# A minibinder for Methanosarcina GMP synthase

The target is glutamine-hydrolyzing GMP synthase from Methanosarcina, possibly a single domain of it.

Target sequence: MSFLIMDFHAKVIGMGKPVLGSCFGAQLIAEVLGGKVTRNRFKEIGWHRVKAVADENSNNEGKIISGLPAGLFPEFTAFMWHGDTFEIPEGAVRLFKSEACQNQGFIYGDNVLGLQFHPETDRQWICNLIEDSGHELVEGEYIQPGEEMLKNEHFLEGSRKIAFSLMDWFEKKCGN

Starting binder sequence: MKKEKLLKKSDWEKILKEVQKKGPYHSFVILAISKNEPIVVFFDKKGNTLIVRVRKGEKPEIIA

A model of the two together, with the target as the first chain:
Amino acid sequence: MSFLIMDFHAKVIGMGKPVLGSCFGAQLIAEVLGGKVTRNRFKEIGWHRVKAVADENSNNEGKIISGLPAGLFPEFTAFMWHGDTFEIPEGAVRLFKSEACQNQGFIYGDNVLGLQFHPETDRQWICNLIEDSGHELVEGEYIQPGEEMLKNEHFLEGSRKIAFSLMDWFEKKCGN
Amino acid sequence: MKKEKLLKKSDWEKILKEVQKKGPYHSFVILAISKNEPIVVFFDKKGNTLIVRVRKGEKPEIIA
């Protein structure tokens, strides 16, 4: 990752402009904000459950979490394909976790949203990933075979609803 | 007060369709630098980027 890409993102964030990143994009944003990117204990590949984080927050953070779209509660299923994780940047509010990865999402101020999971997923995107990166589908507790990911495509409709609900929520936080 | 969408669902679907033609990209950042003209940076596994500009009423444009 070039210094120029990180510097550009830092400048856009510093201007107070809305920024939303997924997976590597969220890791990039976290690093720009001073959070470290490290190997997660487990690779998460395929459909996994995600929870909003409610019980570790102050009153202000609790208000942010309770304002999340209702469809996210008590949990939702999201598509994942990652081996790294990010620290929650100082000053950010941790939003989401999964069983295998404590840091699945954060909001920094009212203009920066980072998501470790993939809200952008559709069937063709999954097929392309399997074709390009199928060598990563080794045996692992949180690694789904490609055939299982495609059999579980019924999660796609719900995942897309979650993604756009989150985008609407984020746009409201950004003052839209 | 005028509301501005970061990215419409229909625009997102068009962007993904066009990006998928260029190769497998696995992650992104949306940056709303200009009003109503966000850019989306996509990343592949090799660290290459694809940059898409979205202008209201126009087809998403790959610019780098």

All structures and outcomes here come from computation, and none has been tested by experiment.

## 1. Leu16 and Phe43

Relative to the starting design, a candidate with arginine in place of Leu16 and valine in place of Phe43 is predicted to bind far worse. Originally, Leu16 in the binder's first helix grazes the target's Glu120 and Asp122, while Phe43 in its second strand rests against the target's Phe24 and Leu28. The candidate yields no reliable model of the complex. Valine may be too small to cover that hydrophobic patch, but the two swaps cannot be judged separately. Both are dropped.

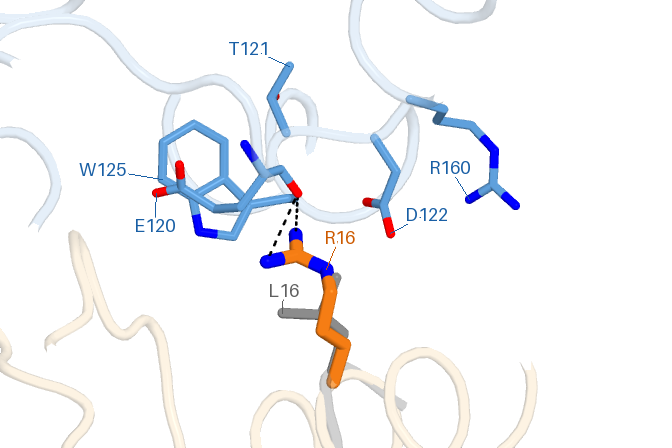
Arginine in place of Leu16 near the target's Glu120, Asp122 and Trp125, with the old side chain gray, the new one orange and target residues blue. In every panel, a dashed line is a polar contact in that particular model; the text follows the consensus of the predictions, so the two can differ.

## 2. Ala32 and Phe43

Introduce leucine in place of Ala32 and tyrosine in place of Phe43, and the result is no real shift in predicted binding. In the binder's first strand, Leu32 keeps alanine's backbone hydrogen bond and contact with the target's Pro18. Tyr43 still covers the target's Phe24 and Leu28, reaches Ile5 and hydrogen-bonds to His9. Retaining an aromatic ring seems compatible with this patch, but the pair brings no net gain and is not kept.

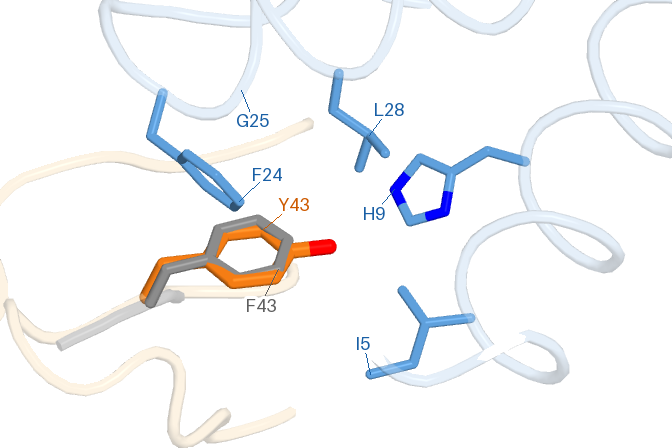
Tyrosine in place of Phe43, with the target's Ile5, His9, Phe24 and Leu28.

## 3. Tyr25

With phenylalanine in place of Tyr25, predicted binding stays about the same. This binder loop residue hydrogen-bonds to the target's Trp125 through its backbone, so the bond survives removal of the hydroxyl. Phenylalanine also settles against Trp125, without evident benefit. The hydroxyl appears dispensable, and the starting design remains the best design so far.

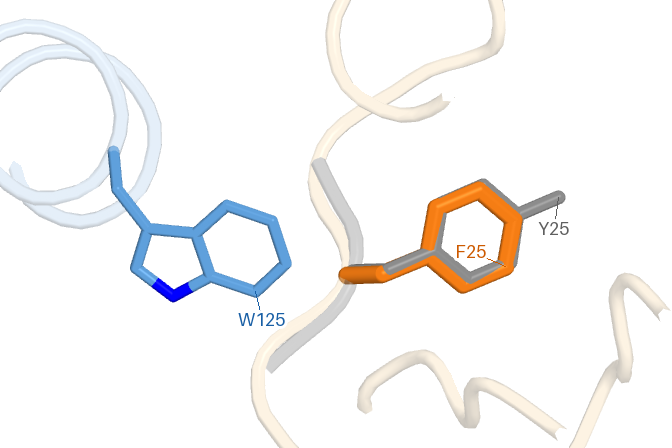
Phenylalanine in place of Tyr25, beside the target's Trp125.

## 4. Gln20 and Ile30

Arginine in place of Gln20, together with valine in place of Ile30, is predicted to disfavor complex formation. In the binder's first helix, Arg20 turns a hydrogen bond with the target's Asp122 into a salt bridge and stays against Gln124. In the first strand, Val30 retains backbone pairing and contact with the target's Leu20 and adds Phe170, which the binder's Leu6 leaves. These largely favorable-looking contacts do not explain the decline or single out either swap. Neither is kept.

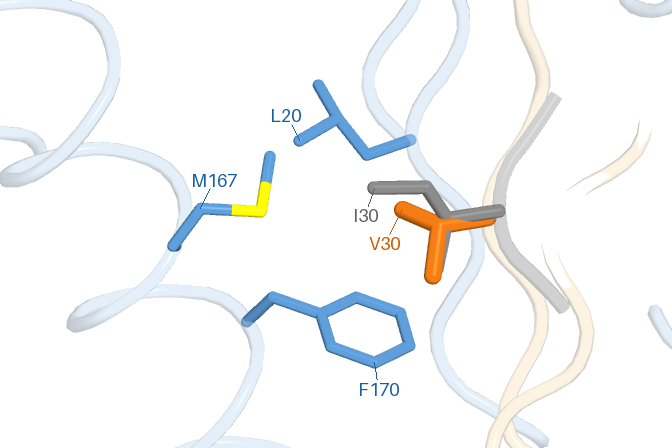
Valine in place of Ile30, among the target's Leu20, Met167 and Phe170.

## 5. Ser27

When alanine is introduced in place of Ser27, predicted binding to the target declines. Both residues, in the binder's first strand, lie against the target's Cys23 and Phe24, so the contacts leave the loss unexplained. Serine's hydroxyl may help shape this stretch of the binder, though that is conjecture. Serine stays.

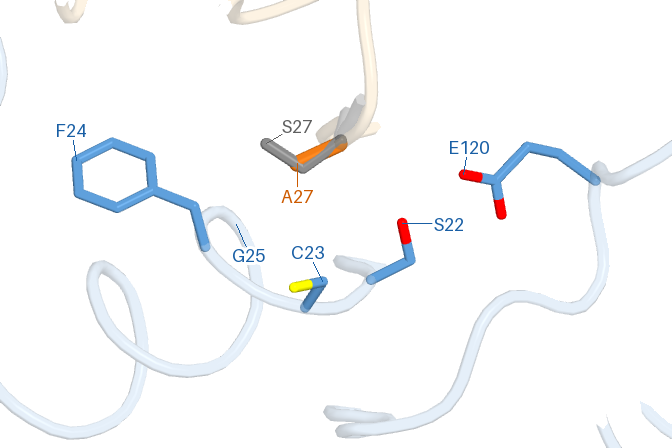
Alanine in place of Ser27, next to the target's Cys23 and Phe24.

## 6. Pro24

Relative to the best design so far, valine in place of Pro24 is predicted to bind better. From the loop before the binder's first strand, proline touches only the target's Asp132, whereas valine also reaches Asn128 and Leu129. Nearby, the binder's Gln20 gains hydrogen bonds to the target's Asn128 and the backbone of Trp125. A branched hydrophobic side chain on a less constrained backbone plausibly fits this target helix more closely. Val24 is carried forward.

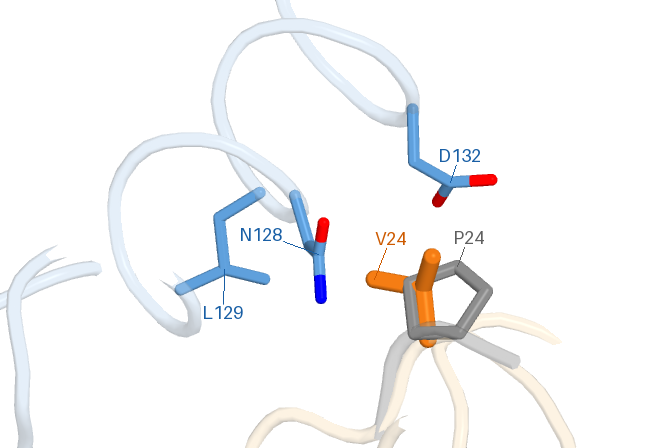
Valine in place of Pro24, facing the target's Asn128, Leu129 and Asp132.

## 7. Leu7

Put tyrosine in place of Leu7, and the modelled binding shows essentially no shift. Leucine, in the binder's N-terminal loop, only brushes the target's Phe164, Met167 and Glu171. The larger ring lies against Met167 and Phe170, but the binder's Leu6 loses Phe170, and other contacts come and go. Gains and losses may cancel, and the swap is set aside.

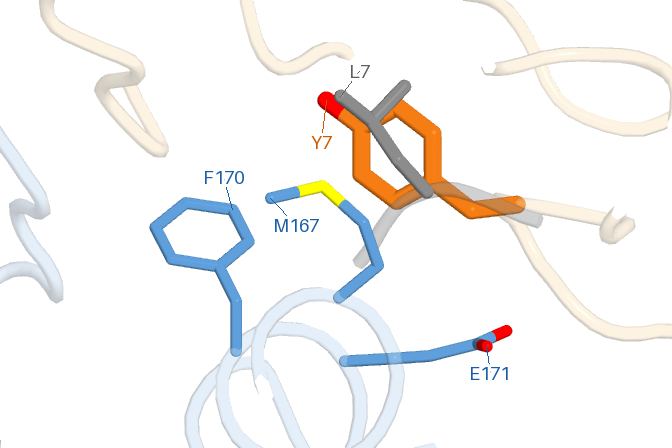
Tyrosine in place of Leu7, with the target's Met167, Phe170 and Glu171.

## 8. Phe43

For leucine in place of Phe43, predicted binding deteriorates relative to the best design so far. The binder's phenylalanine sits against the target's Phe24, while leucine loses that contact and merely skims Met1 and Gly25. Hydrophobicity alone seems insufficient. A need for a broad aromatic face would also fit the tolerated tyrosine and poorly ranked valine candidates, although each carries another swap. Phe43 is retained.

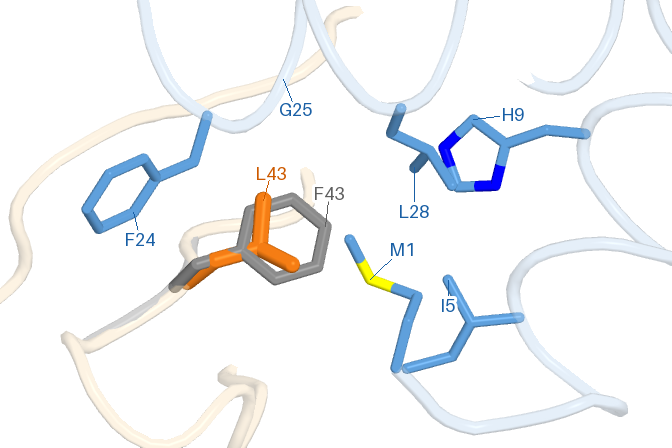
Leucine in place of Phe43, near the target's Met1, Phe24, Gly25 and Leu28.

## 9. His26

Isoleucine in place of His26 is expected to disfavor complex formation. This residue in the binder's first strand keeps its backbone hydrogen bond to the target's His118 and gains contact with Leu129. However, the binder's Leu16 leaves the target's Trp125, and Gln20 loses its bonds to Trp125 and Asn128. The branched side chain may disturb the seating of the binder's helix, outweighing the local gain. Histidine stays.

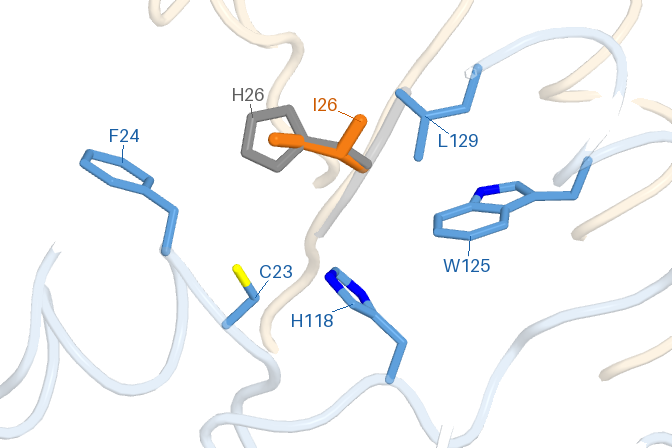
Isoleucine in place of His26, among the target's His118, Trp125 and Leu129.

## 10. Leu7

When isoleucine goes into the best design so far in place of Leu7, predicted binding holds steady. Like leucine, it makes only glancing contact with the target's Met167 and Glu171. Together with the tyrosine result, this suggests that the binder loop accepts hydrophobic side chains of varied shape here. The swap is not adopted.

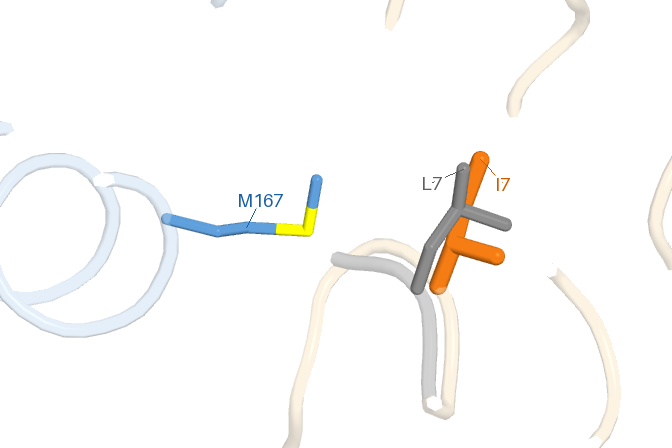
Isoleucine in place of Leu7, near the target's Met167.

## 11. Glu4 and Phe28

Relative to the best design so far, a candidate with proline in place of Glu4 and glutamine in place of Phe28 is predicted to bind far worse. Binder loop position 4 is peripheral either way, lightly touching the target's Glu171 and, as proline, Cys174. In the first strand, Phe28 lies against the target's Leu20, Ser22 and Pro119. Glutamine preserves backbone pairing with Ser22 and adds hydrogen bonds to it, but gives up that packing. Losing the ring is the likelier cause, though proline's effect is not isolated. Both swaps are discarded.

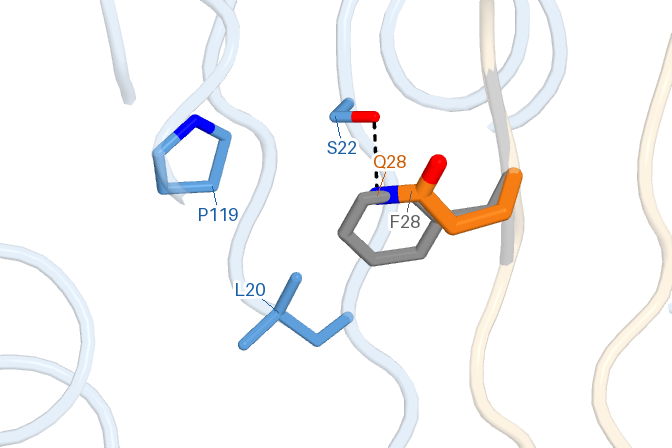
Glutamine in place of Phe28, with the target's Leu20, Ser22 and Pro119.

## 12. Ile33

Introduce leucine in place of Ile33, and predicted binding is little changed. Toward the end of the binder's first strand, isoleucine contacts the target's Phe8 and Val12. Leucine keeps Val12, loses Phe8 and gains a backbone hydrogen bond to Lys17. The exchange looks roughly even, and isoleucine is retained.

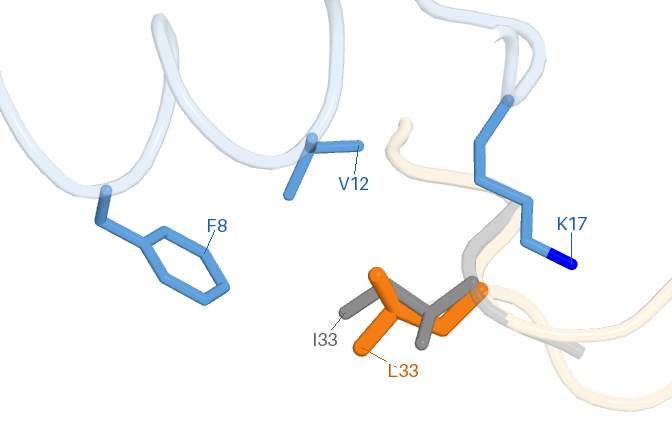
Leucine in place of Ile33, beside the target's Phe8, Val12 and Lys17.

## 13. Val29

With threonine in place of Val29, predicted binding improves on the best design so far. Valine, in the binder's first strand, touches the target's His9, Gly25 and Ile29. Threonine keeps His9 and Gly25, trades Ile29 for Gly21 and forms a hydrogen bond to His9. It probably suits the site because it preserves valine's compact, strand-friendly branching while giving the histidine a polar partner. Thr29 is carried forward with Val24.

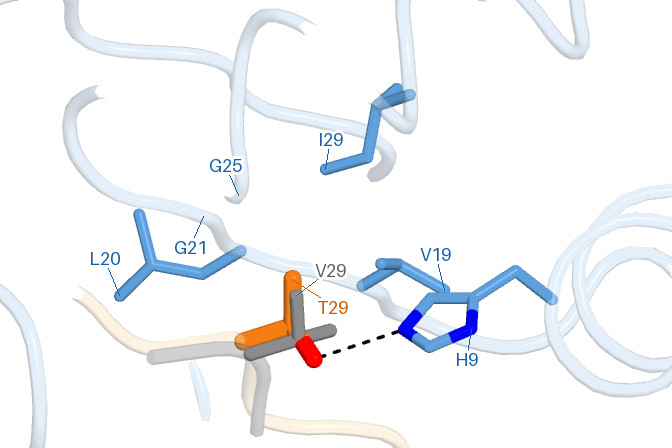
Threonine in place of Val29, among the target's His9, Gly21, Gly25 and Ile29.

## 14. Lys9

Arginine in place of Lys9 is predicted to leave complex formation largely unaffected. Both side chains extend from the binder's first helix across the target's Phe164. Arginine adds a salt bridge to Asp168, while the binder's Trp12 loses contact with Phe164. The new charge pair may only offset that loss, and the swap is not kept.

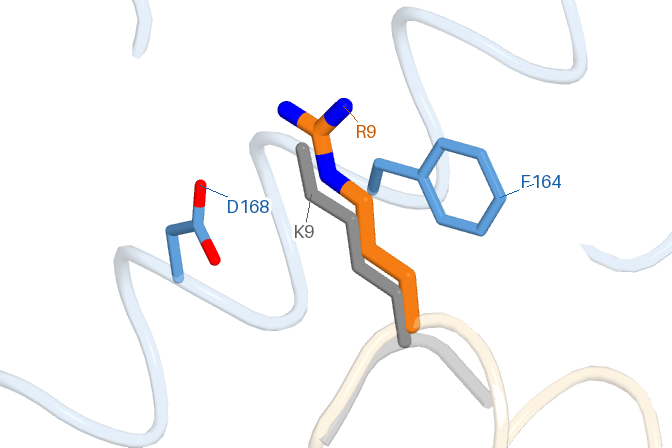
Arginine in place of Lys9, with the target's Phe164 and Asp168.

## 15. Leu31

When valine is introduced in place of Leu31, modelled binding to the target holds steady. The shorter side chain in the binder's first strand still meets the target's Phe8, Val12 and Val19, but no longer reaches His9. Covering the hydrophobic part of this patch appears to be enough. Leucine remains in the best design so far.

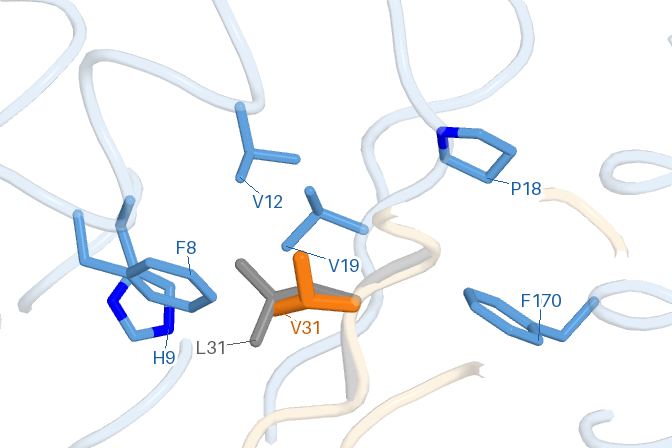
Valine in place of Leu31, near the target's Phe8, His9, Val12 and Val19.

## 16. Leu6

Relative to the best design so far, glutamine in place of Leu6 is predicted to bind about the same. In the binder's N-terminal loop, leucine touches the target's Glu171 and makes a backbone hydrogen bond to it. Glutamine loses the bond but lies against Glu171 and Asn176, while the binder's Lys5 loses its salt bridge to the target's Asp168. The loop seems able to settle in more than one way. The swap is not adopted.

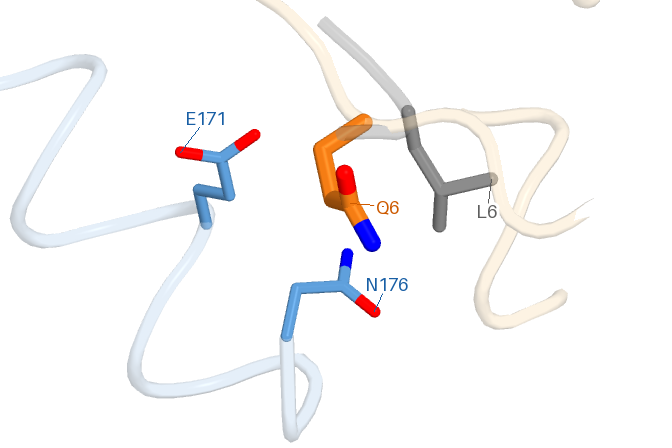
Glutamine in place of Leu6, beside the target's Glu171 and Asn176.

## 17. Asp11 and Pro38

Introduce lysine in place of Asp11 and alanine in place of Pro38, and the result is an improvement in predicted binding. Position 11 in the binder's first helix makes no consistent target contact as either residue. In the second strand, Ala38 has less contact with the target's Phe170 than proline does. Elsewhere, the binder's Leu7 gains Phe170, Ile30 shifts from the target's Leu20 to Met167, and Ile33 forms a backbone hydrogen bond to the target's Lys17. The benefit may be indirect, perhaps through a more regular strand or altered surface charge, and neither swap can be credited alone. Both are carried forward.

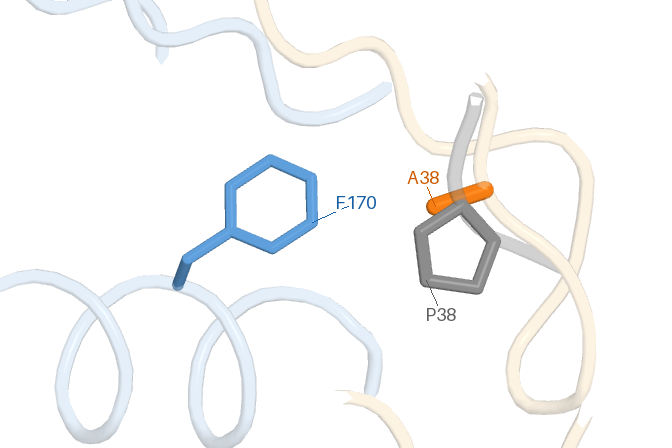
Alanine in place of Pro38, near the target's Phe170.

## 18. Leu6

For histidine in place of Leu6, predicted binding deteriorates relative to the best design so far. Histidine loses leucine's backbone hydrogen bond to the target's Glu171 and finds no lasting contact, while the binder's Leu7 leaves the target's Met167 and Phe170. The tolerated glutamine also lacks that bond but stays against the target, so the wider loosening of the loop is the more plausible cause. Leucine stays.

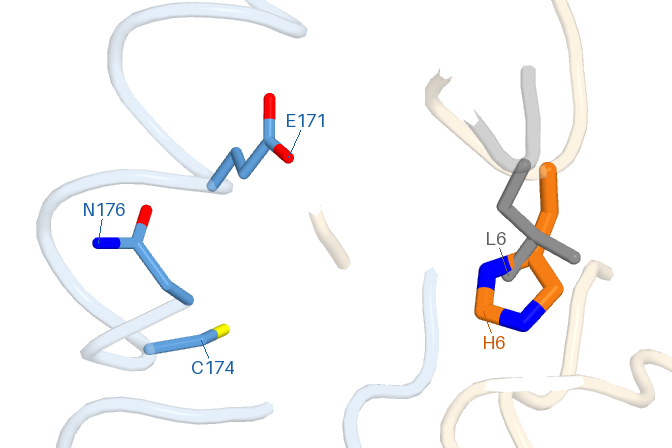
Histidine in place of Leu6, with the target's Glu171, Cys174 and Asn176.

## The resulting design

The best design overall is candidate 17, which carries Lys11, Val24, Thr29 and Ala38. It is predicted to bind far better than the starting design, and its interface is modelled with confidence.

Final binder sequence: MKKEKLLKKSKWEKILKEVQKKGVYHSFTILAISKNEAIVVFFDKKGNTLIVRVRKGEKPEIIA

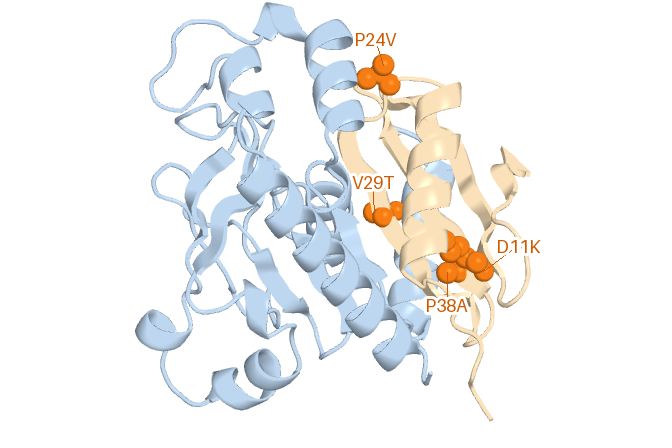
The final complex, with the target pale blue, the binder pale orange and side chains that differ from the start as orange spheres.

## What the predictions favor

The modelled interface centers on the binder's first strand, whose Phe28, Ile30 and Ala32 pair through their backbones with the target's Ser22, Leu20 and Pro18. Along this strand, the predictions favor serine at 27, threonine at 29 to meet the target's His9, and aliphatic side chains at 31 and 33 facing the target's Phe8 and Val12. They also favor an aromatic ring at binder position 43 against the target's Phe24, and probably one at 28.

Beside the strand, the binder's Gln20, Val24 and His26 engage the target helix bearing Trp125 and Leu129, with valine preferred to proline at 24. Lys11 and Ala38 are supported only as a pair. Binder positions 7, 9 and 25 tolerate the swaps tried.

The predictions argue against alanine at 27, isoleucine at 26, leucine at 43 and histidine at 6, and most strongly against the pairs Arg16 with Val43 and Pro4 with Gln28. Arg20 with Val30 is also disfavored. An added salt bridge or hydrogen bond does not by itself improve predicted binding, and the clearest useful one, from Thr29, comes with little change in side-chain shape.